# A minibinder on the helical surface of a Paenibacillus AraC/XylS domain

The surface in question belongs to an HTH araC/xylS-type domain-containing protein from Paenibacillus. It spans the long N-terminal helix, helices nearer the middle of the chain and a short connecting loop, mixing hydrocarbon side chains with polar and charged ones.

Target sequence: MIDLRRKKASHQLKNAHEQITSNVRTYIQEHLAEGISLQMIADHVGLHPVYLSKVYKTVTRETIGDYLYSLRMKRASYLLLNSDLKIADVSKELGFLAPPHFIKIFKKHFGCTPQEFRTR

Starting binder, 65 residues: MSEEEREIYERLEEFADAIFAGGPPESFVQNAPRRVNEVFKSGKSPATKIALLDEIIAILRRYAQ

All structures and outcomes here were computed, by predicting each complex and assessing its interface, and none was measured. Each round was compared with the reference, the best design up to that point. Replacements always refer to the binder, and the target's residues are marked as such.

## The binder's first helix

The starting design served as the first reference. It had no reliable placement on the target, so no contacts could be assigned to it. Round 1 put alanine in place of Leu12, in the first helix. This binder showed a predicted loss of affinity and was set aside. It too lacked a dependable position, leaving the loss unexplained.

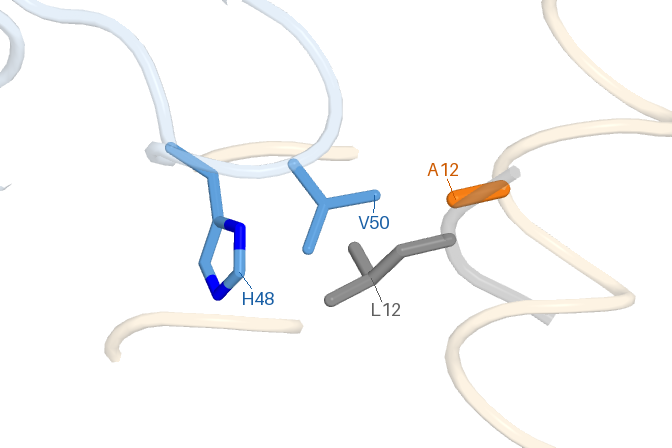
Alanine in place of Leu12 near target His48 and Val50, with the old side chain gray, the new one orange and target residues blue. Here and below, any dashes link polar atoms that lie close in one sampled model; the text counts only contacts that most of the models share.

Round 2 tried phenylalanine in place of Tyr9, threonine in place of Glu13 and leucine in place of Phe15. Modelled binding dropped. The set removed a hydroxyl, a charge and an aromatic ring from the first helix, but no settled complex emerged to show which mattered.

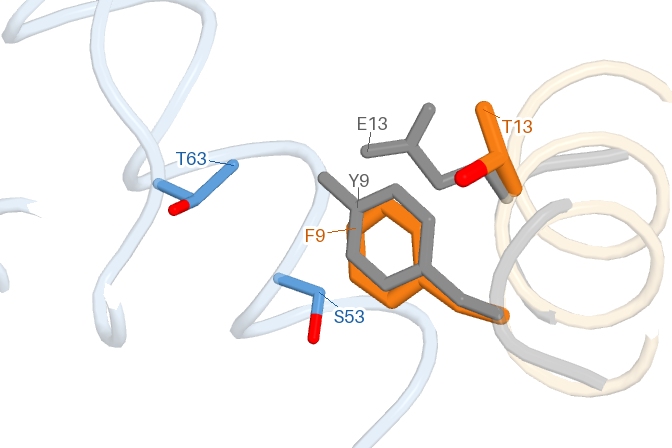
Phenylalanine for Tyr9 and threonine for Glu13 with target Ser53 and Thr63, the old binder overlaid on the new pose.

Round 3 combined alanine in place of Glu13 with tyrosine in place of Phe20. Under this pair, predicted binding was worse, and the binder's position remained uncertain.

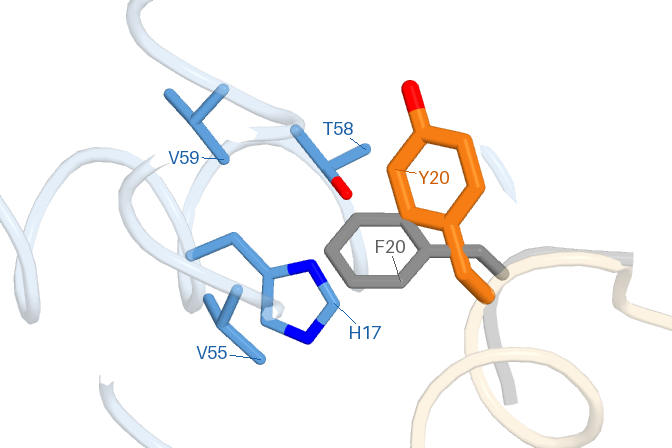
Tyrosine in place of Phe20, with target His17, Val55, Thr58 and Val59.

Round 4 brought valine in place of Ala16, aspartate in place of Phe20 and, in the second helix, valine in place of Asn37. The variant lost computed affinity, again without trustworthy contacts to interpret. The starting design remained the reference.

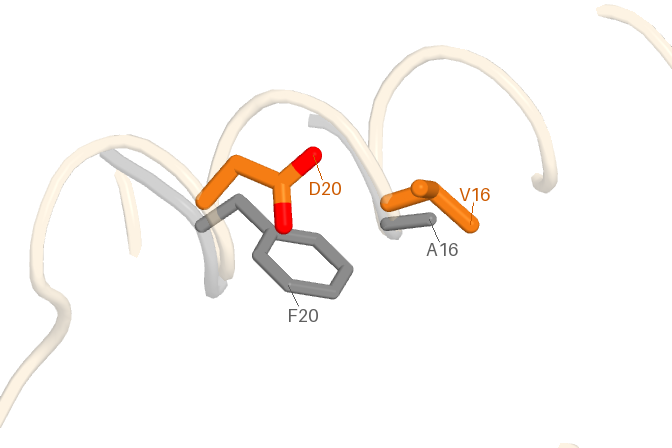
Aspartate for Phe20 and valine for Ala16, the old binder overlaid on the new pose, with no target residue close enough to draw.

## The second helix and its neighbours

Round 5 tried valine in place of Glu26 and methionine in place of Gln30, two polar residues of the second helix with no assignable partners. Binding rose in the model, and this design became the reference. The complex now had a definite arrangement, with Val26 against target Ala9 and Met30 against target Ala16. Small alanines leave room on a helix for hydrophobic side chains to lie close, which probably suited the new pair, though their contributions could not be separated.

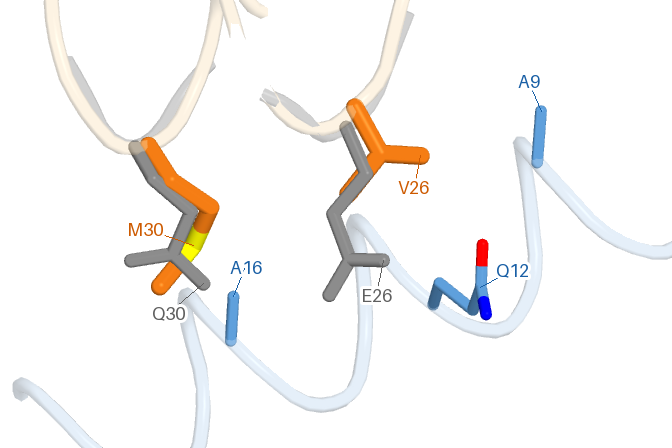
Valine for Glu26 and methionine for Gln30, with target Ala9, Gln12 and Ala16.

Round 6 put phenylalanine in place of Leu12, tyrosine in place of Met30 and aspartate in place of Pro33. Leu12 had touched target His48 and Val50, Met30 target Ala16, and Pro33 target Tyr51. Predicted binding was far worse, and the defined arrangement disappeared. Crowding by either new ring, or a charge against the target's tyrosine, could have been responsible.

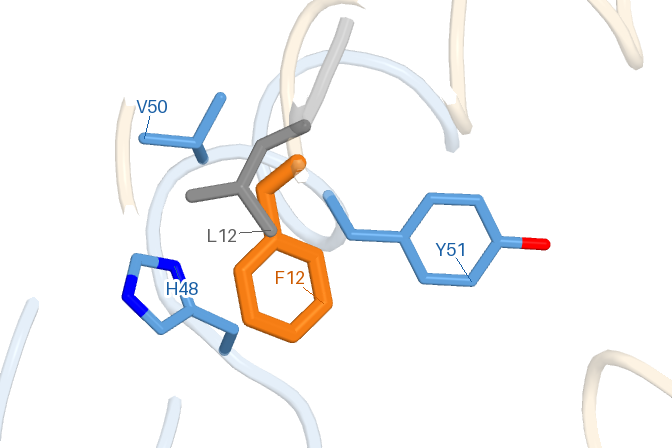
Phenylalanine in place of Leu12, with target His48, Val50 and Tyr51.

## The aromatic residues and the target's loop

Round 7 placed valine where Phe40 had rested against His48 of the target's loop. Compared with the reference, this binder showed a predicted loss of affinity. It could no longer be placed with confidence, suggesting that the short valine could not cover the histidine as a broad ring did.

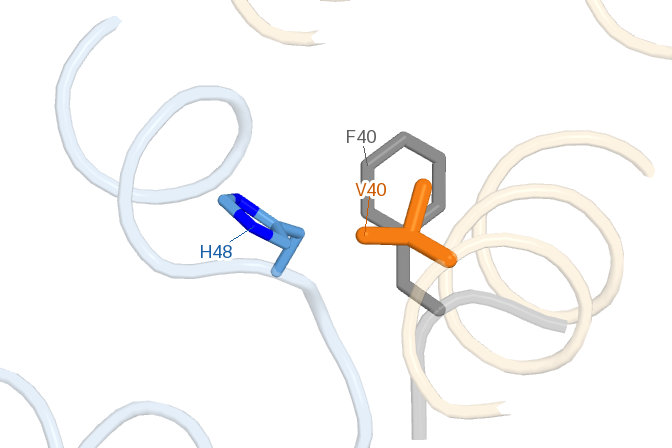
Valine in place of Phe40, beside target His48.

Round 8 tried threonine in place of Leu12, the neighbour of target His48 and Val50. Modelled binding fell sharply, and the docking became uncertain. Threonine is polar and branches next to the backbone, which may have suited neither the helix nor the target's valine.

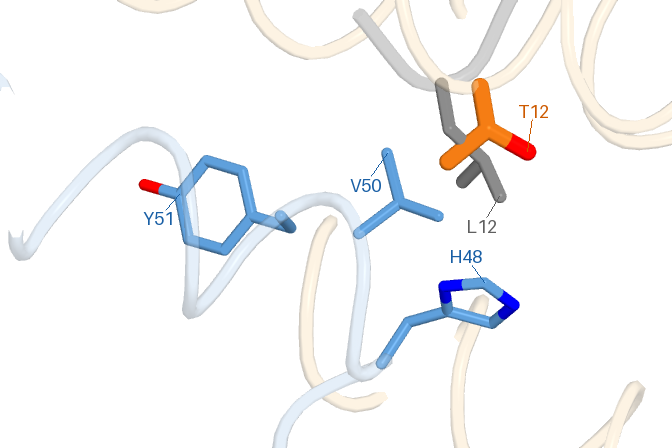
Threonine in place of Leu12, with target His48, Val50 and Tyr51.

Round 9 tested tyrosine in place of Phe20 on its own. The phenylalanine had nestled among target His17, Val55, Thr58 and Val59. With tyrosine, computed binding was far worse and no reliable complex remained. The only addition was a hydroxyl, so this largely nonpolar recess probably lacked room or a hydrogen-bond partner for it.

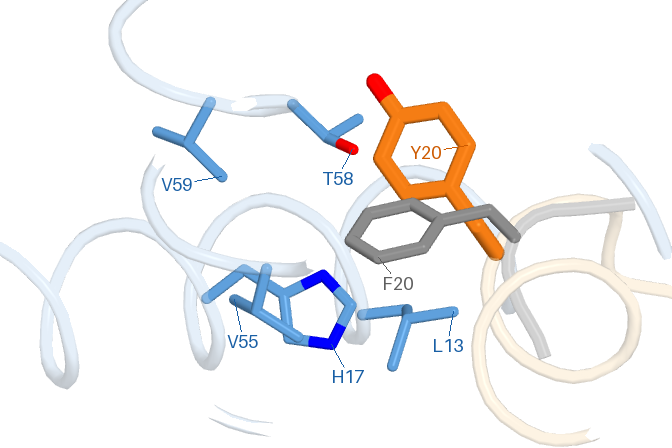
Tyrosine in place of Phe20, with target Leu13, His17, Val55, Thr58 and Val59.

Round 10 paired threonine in place of Val26 with tryptophan in place of Asn37. Val26 had met target Ala9, while Asn37 lay along target Gly46 and Leu47 and hydrogen-bonded to the backbone of target Gly46 and His48. The variant showed a large predicted loss of affinity and had no secure placement. A bulky indole would hardly reproduce the amide's bonds, although the new polarity at position 26 may also have cost something.

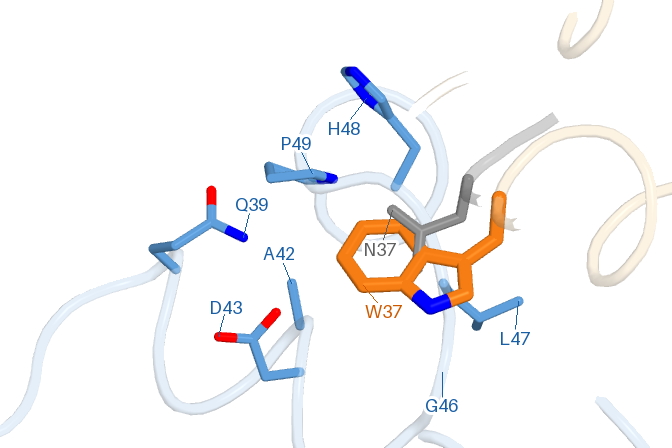
Tryptophan in place of Asn37, with target Asp43, Gly46, Leu47, His48 and their neighbours.

Round 11 tried aspartate in place of Phe15, which leaned on target Tyr51, and glutamate in place of Lys41, which formed a salt bridge with target Asp43. Binding dropped steeply in the model, and the binder's position became unclear. Either change offered a plausible cause, since one exchanged aromatic packing for a charge and the other set acid against acid. The round 5 design was still the reference.

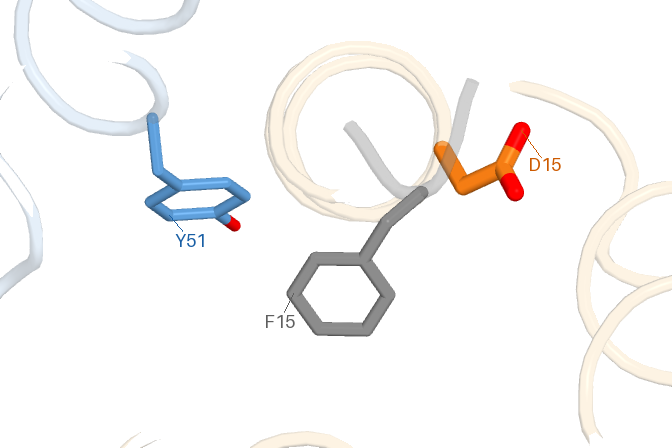
Aspartate in place of Phe15 near target Tyr51, the variant overlaid on the earlier design's pose.

## Around target Tyr51 and His48

Round 12 put alanine in place of Pro33, which touched target Tyr51 from the second helix. Predicted binding was better, and the replacement was carried forward. Ala33 kept that contact while the binder shifted elsewhere: Ile19 reached target Tyr51, Phe20 met target Lys54, and Glu13 formed a salt bridge with the same lysine. The binder's Ala16 left target Tyr51, and its Val26 left target Ala9. Alanine restores the backbone hydrogen-bond donor that proline lacks, so a more regular helix may have allowed a better seating.

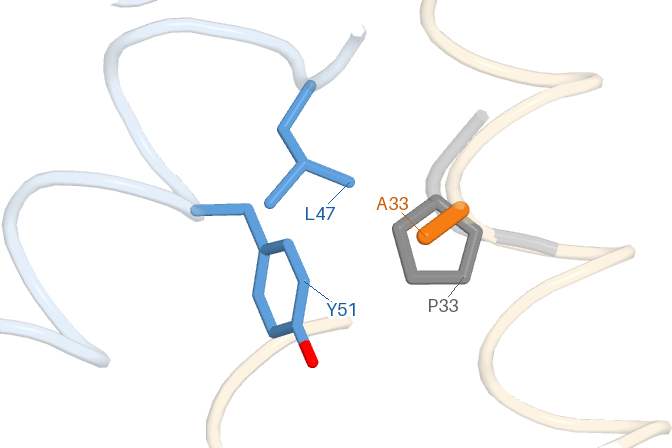
Alanine in place of Pro33, with target Leu47 and Tyr51.

Round 13 introduced serine in place of Ala16, asparagine in place of Ile19 and leucine in place of Pro25. The old residues had, respectively, touched target Lys54, pressed on target Tyr51 and grazed target Ala9. This binder showed a large loss of computed affinity and no dependable docking. Losing hydrocarbon beside the tyrosine was one likely cause, though the serine or the altered loop could have contributed.

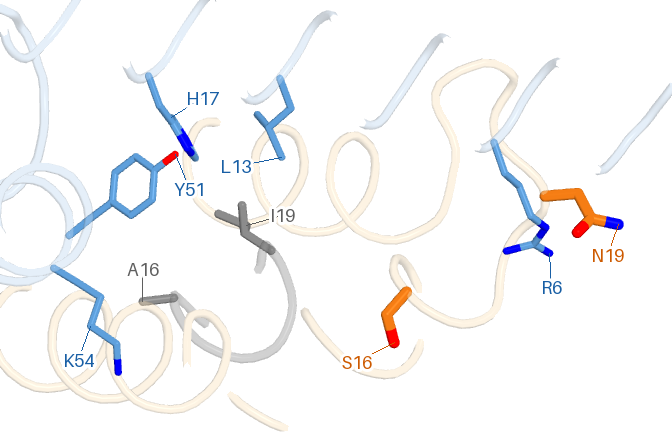
Serine for Ala16 and asparagine for Ile19, with target Leu13, His17, Tyr51 and Lys54, the variant overlaid on the earlier design's pose.

Round 14 tried arginine in place of Glu3, alanine in place of Leu12 and valine in place of Ile19. Glu3 had no lasting partner on the target, Leu12 touched target His48 and Val50, and Ile19 touched target Tyr51. Modelled binding rose, and all three passed into the reference.

Arg3 made no persistent contact, and the two smaller side chains kept their predecessors' partners. The binder's Ala16 regained target Tyr51, while Glu13 lost its salt bridge. Trimming may have let the first helix settle closer, but no single replacement could be credited. Alanine at position 12 had been unfavorable in round 1, so its effect may have depended on the surrounding sequence.

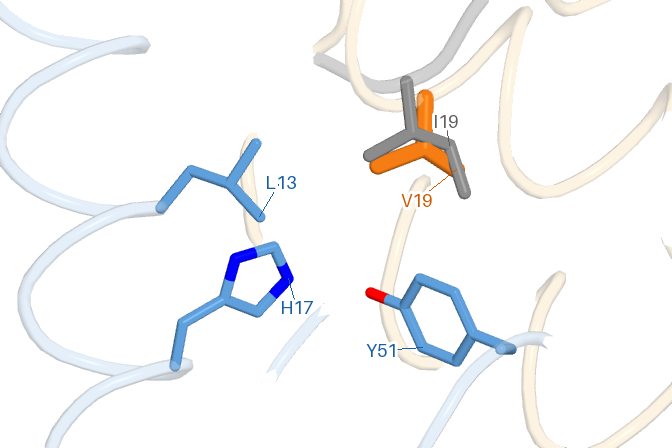
Valine in place of Ile19, with target Leu13, His17 and Tyr51.

Round 15 put isoleucine in place of Asn37, the hydrogen-bond partner of the target's loop, and serine in place of Phe40, which covered target His48. Under these replacements, predicted binding was far worse. Ile37 still lay against target Gly46, Leu47 and His48 but made no hydrogen bonds to them, and Ser40 only brushed the histidine. Nonpolar contact with the loop apparently could not make up for the combined loss of amide and ring.

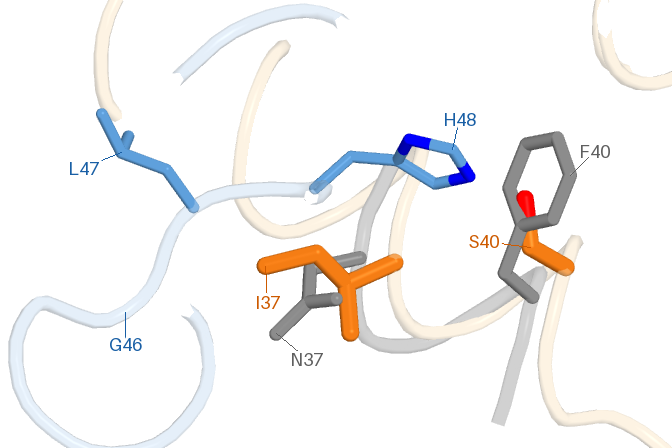
Isoleucine for Asn37 and serine for Phe40, with target Gly46, Leu47 and His48.

Round 16 placed threonine where the binder's Ala16 had touched target Tyr51. The variant showed a predicted gain in affinity and became the reference. Thr16 reached both target Tyr51 and Lys54, although a salt bridge from the binder's Asp17 to that lysine disappeared. The added bulk probably filled space between the tyrosine ring and the lysine's hydrocarbon stem. Valine and serine had been tried here only alongside other replacements, so they could not show whether shape or hydroxyl mattered more.

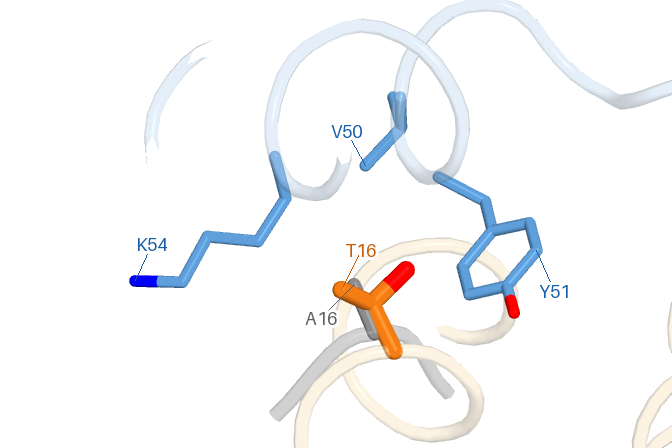
Threonine in place of Ala16, with target Val50, Tyr51 and Lys54.

## The turn between the helices

Round 17 tried alanine in place of Pro24, a loop residue that skimmed target Ala9, and aspartate in place of Ser27, which had no regular target contact. Binding rose in the model, and both were kept. Ala24 remained just as marginal and Asp27 found no steady partner, so the contacts did not explain the gain.

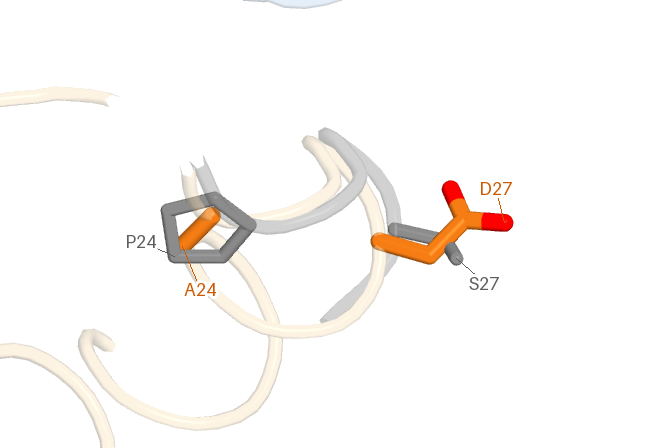
Alanine for Pro24 and aspartate for Ser27, with no target residue close enough to draw.

## The assembled interface

The round 17 design was the best overall, with a confidently modelled interface and far better predicted binding than the start. It carried Arg3, Ala12, Thr16, Val19, Ala24, Val26, Asp27, Met30 and Ala33.

Final sequence: MSREEREIYERAEEFTDAVFAGGAPVDFVMNAARRVNEVFKSGKSPATKIALLDEIIAILRRYAQ

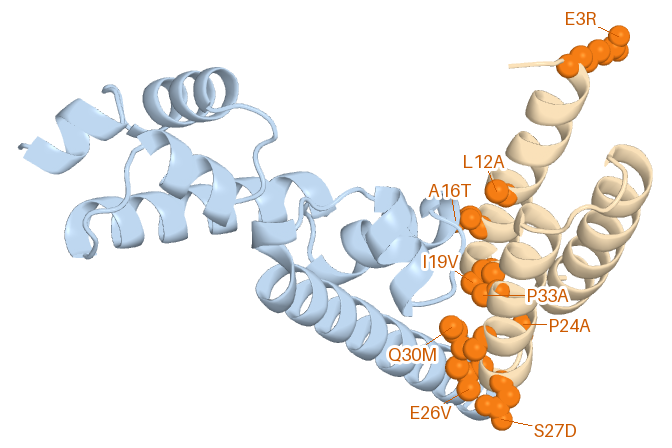
The whole final complex, with the target pale blue, the binder pale orange and side chains that differ from the start as orange spheres.

The predictions favored a largely nonpolar surface around target Tyr51, supplied by the binder's Phe15, Thr16, Val19, Phe20 and Ala33. Threonine was preferred to alanine at position 16, and alanine to proline at 33. Phe20 also reached target His17, Lys54, Val55 and Thr58, a setting that favored a plain aromatic ring. Nearby, the binder's Tyr9 and Ala12 covered target Val50.

Along the target's N-terminal helix, the models favored hydrophobic side chains, with the binder's Val26 on target Gln12 and Leu13, Val29 on target Leu13, and Met30 on target Ala16 and Ile20. At the target's loop and just before it, they favored a more specific set: the Asn37 amide bonded to the backbone, the Phe40 ring on target His48, and the positive Lys41 opposite target Asp43.

The clearest things to avoid, by prediction, were tyrosine at binder position 20, threonine at 12 and a shortened side chain at 40. Acids at 15, 33 or 41, asparagine at 19 and the loss of Asn37 also appeared in disfavored designs, though only together with other replacements.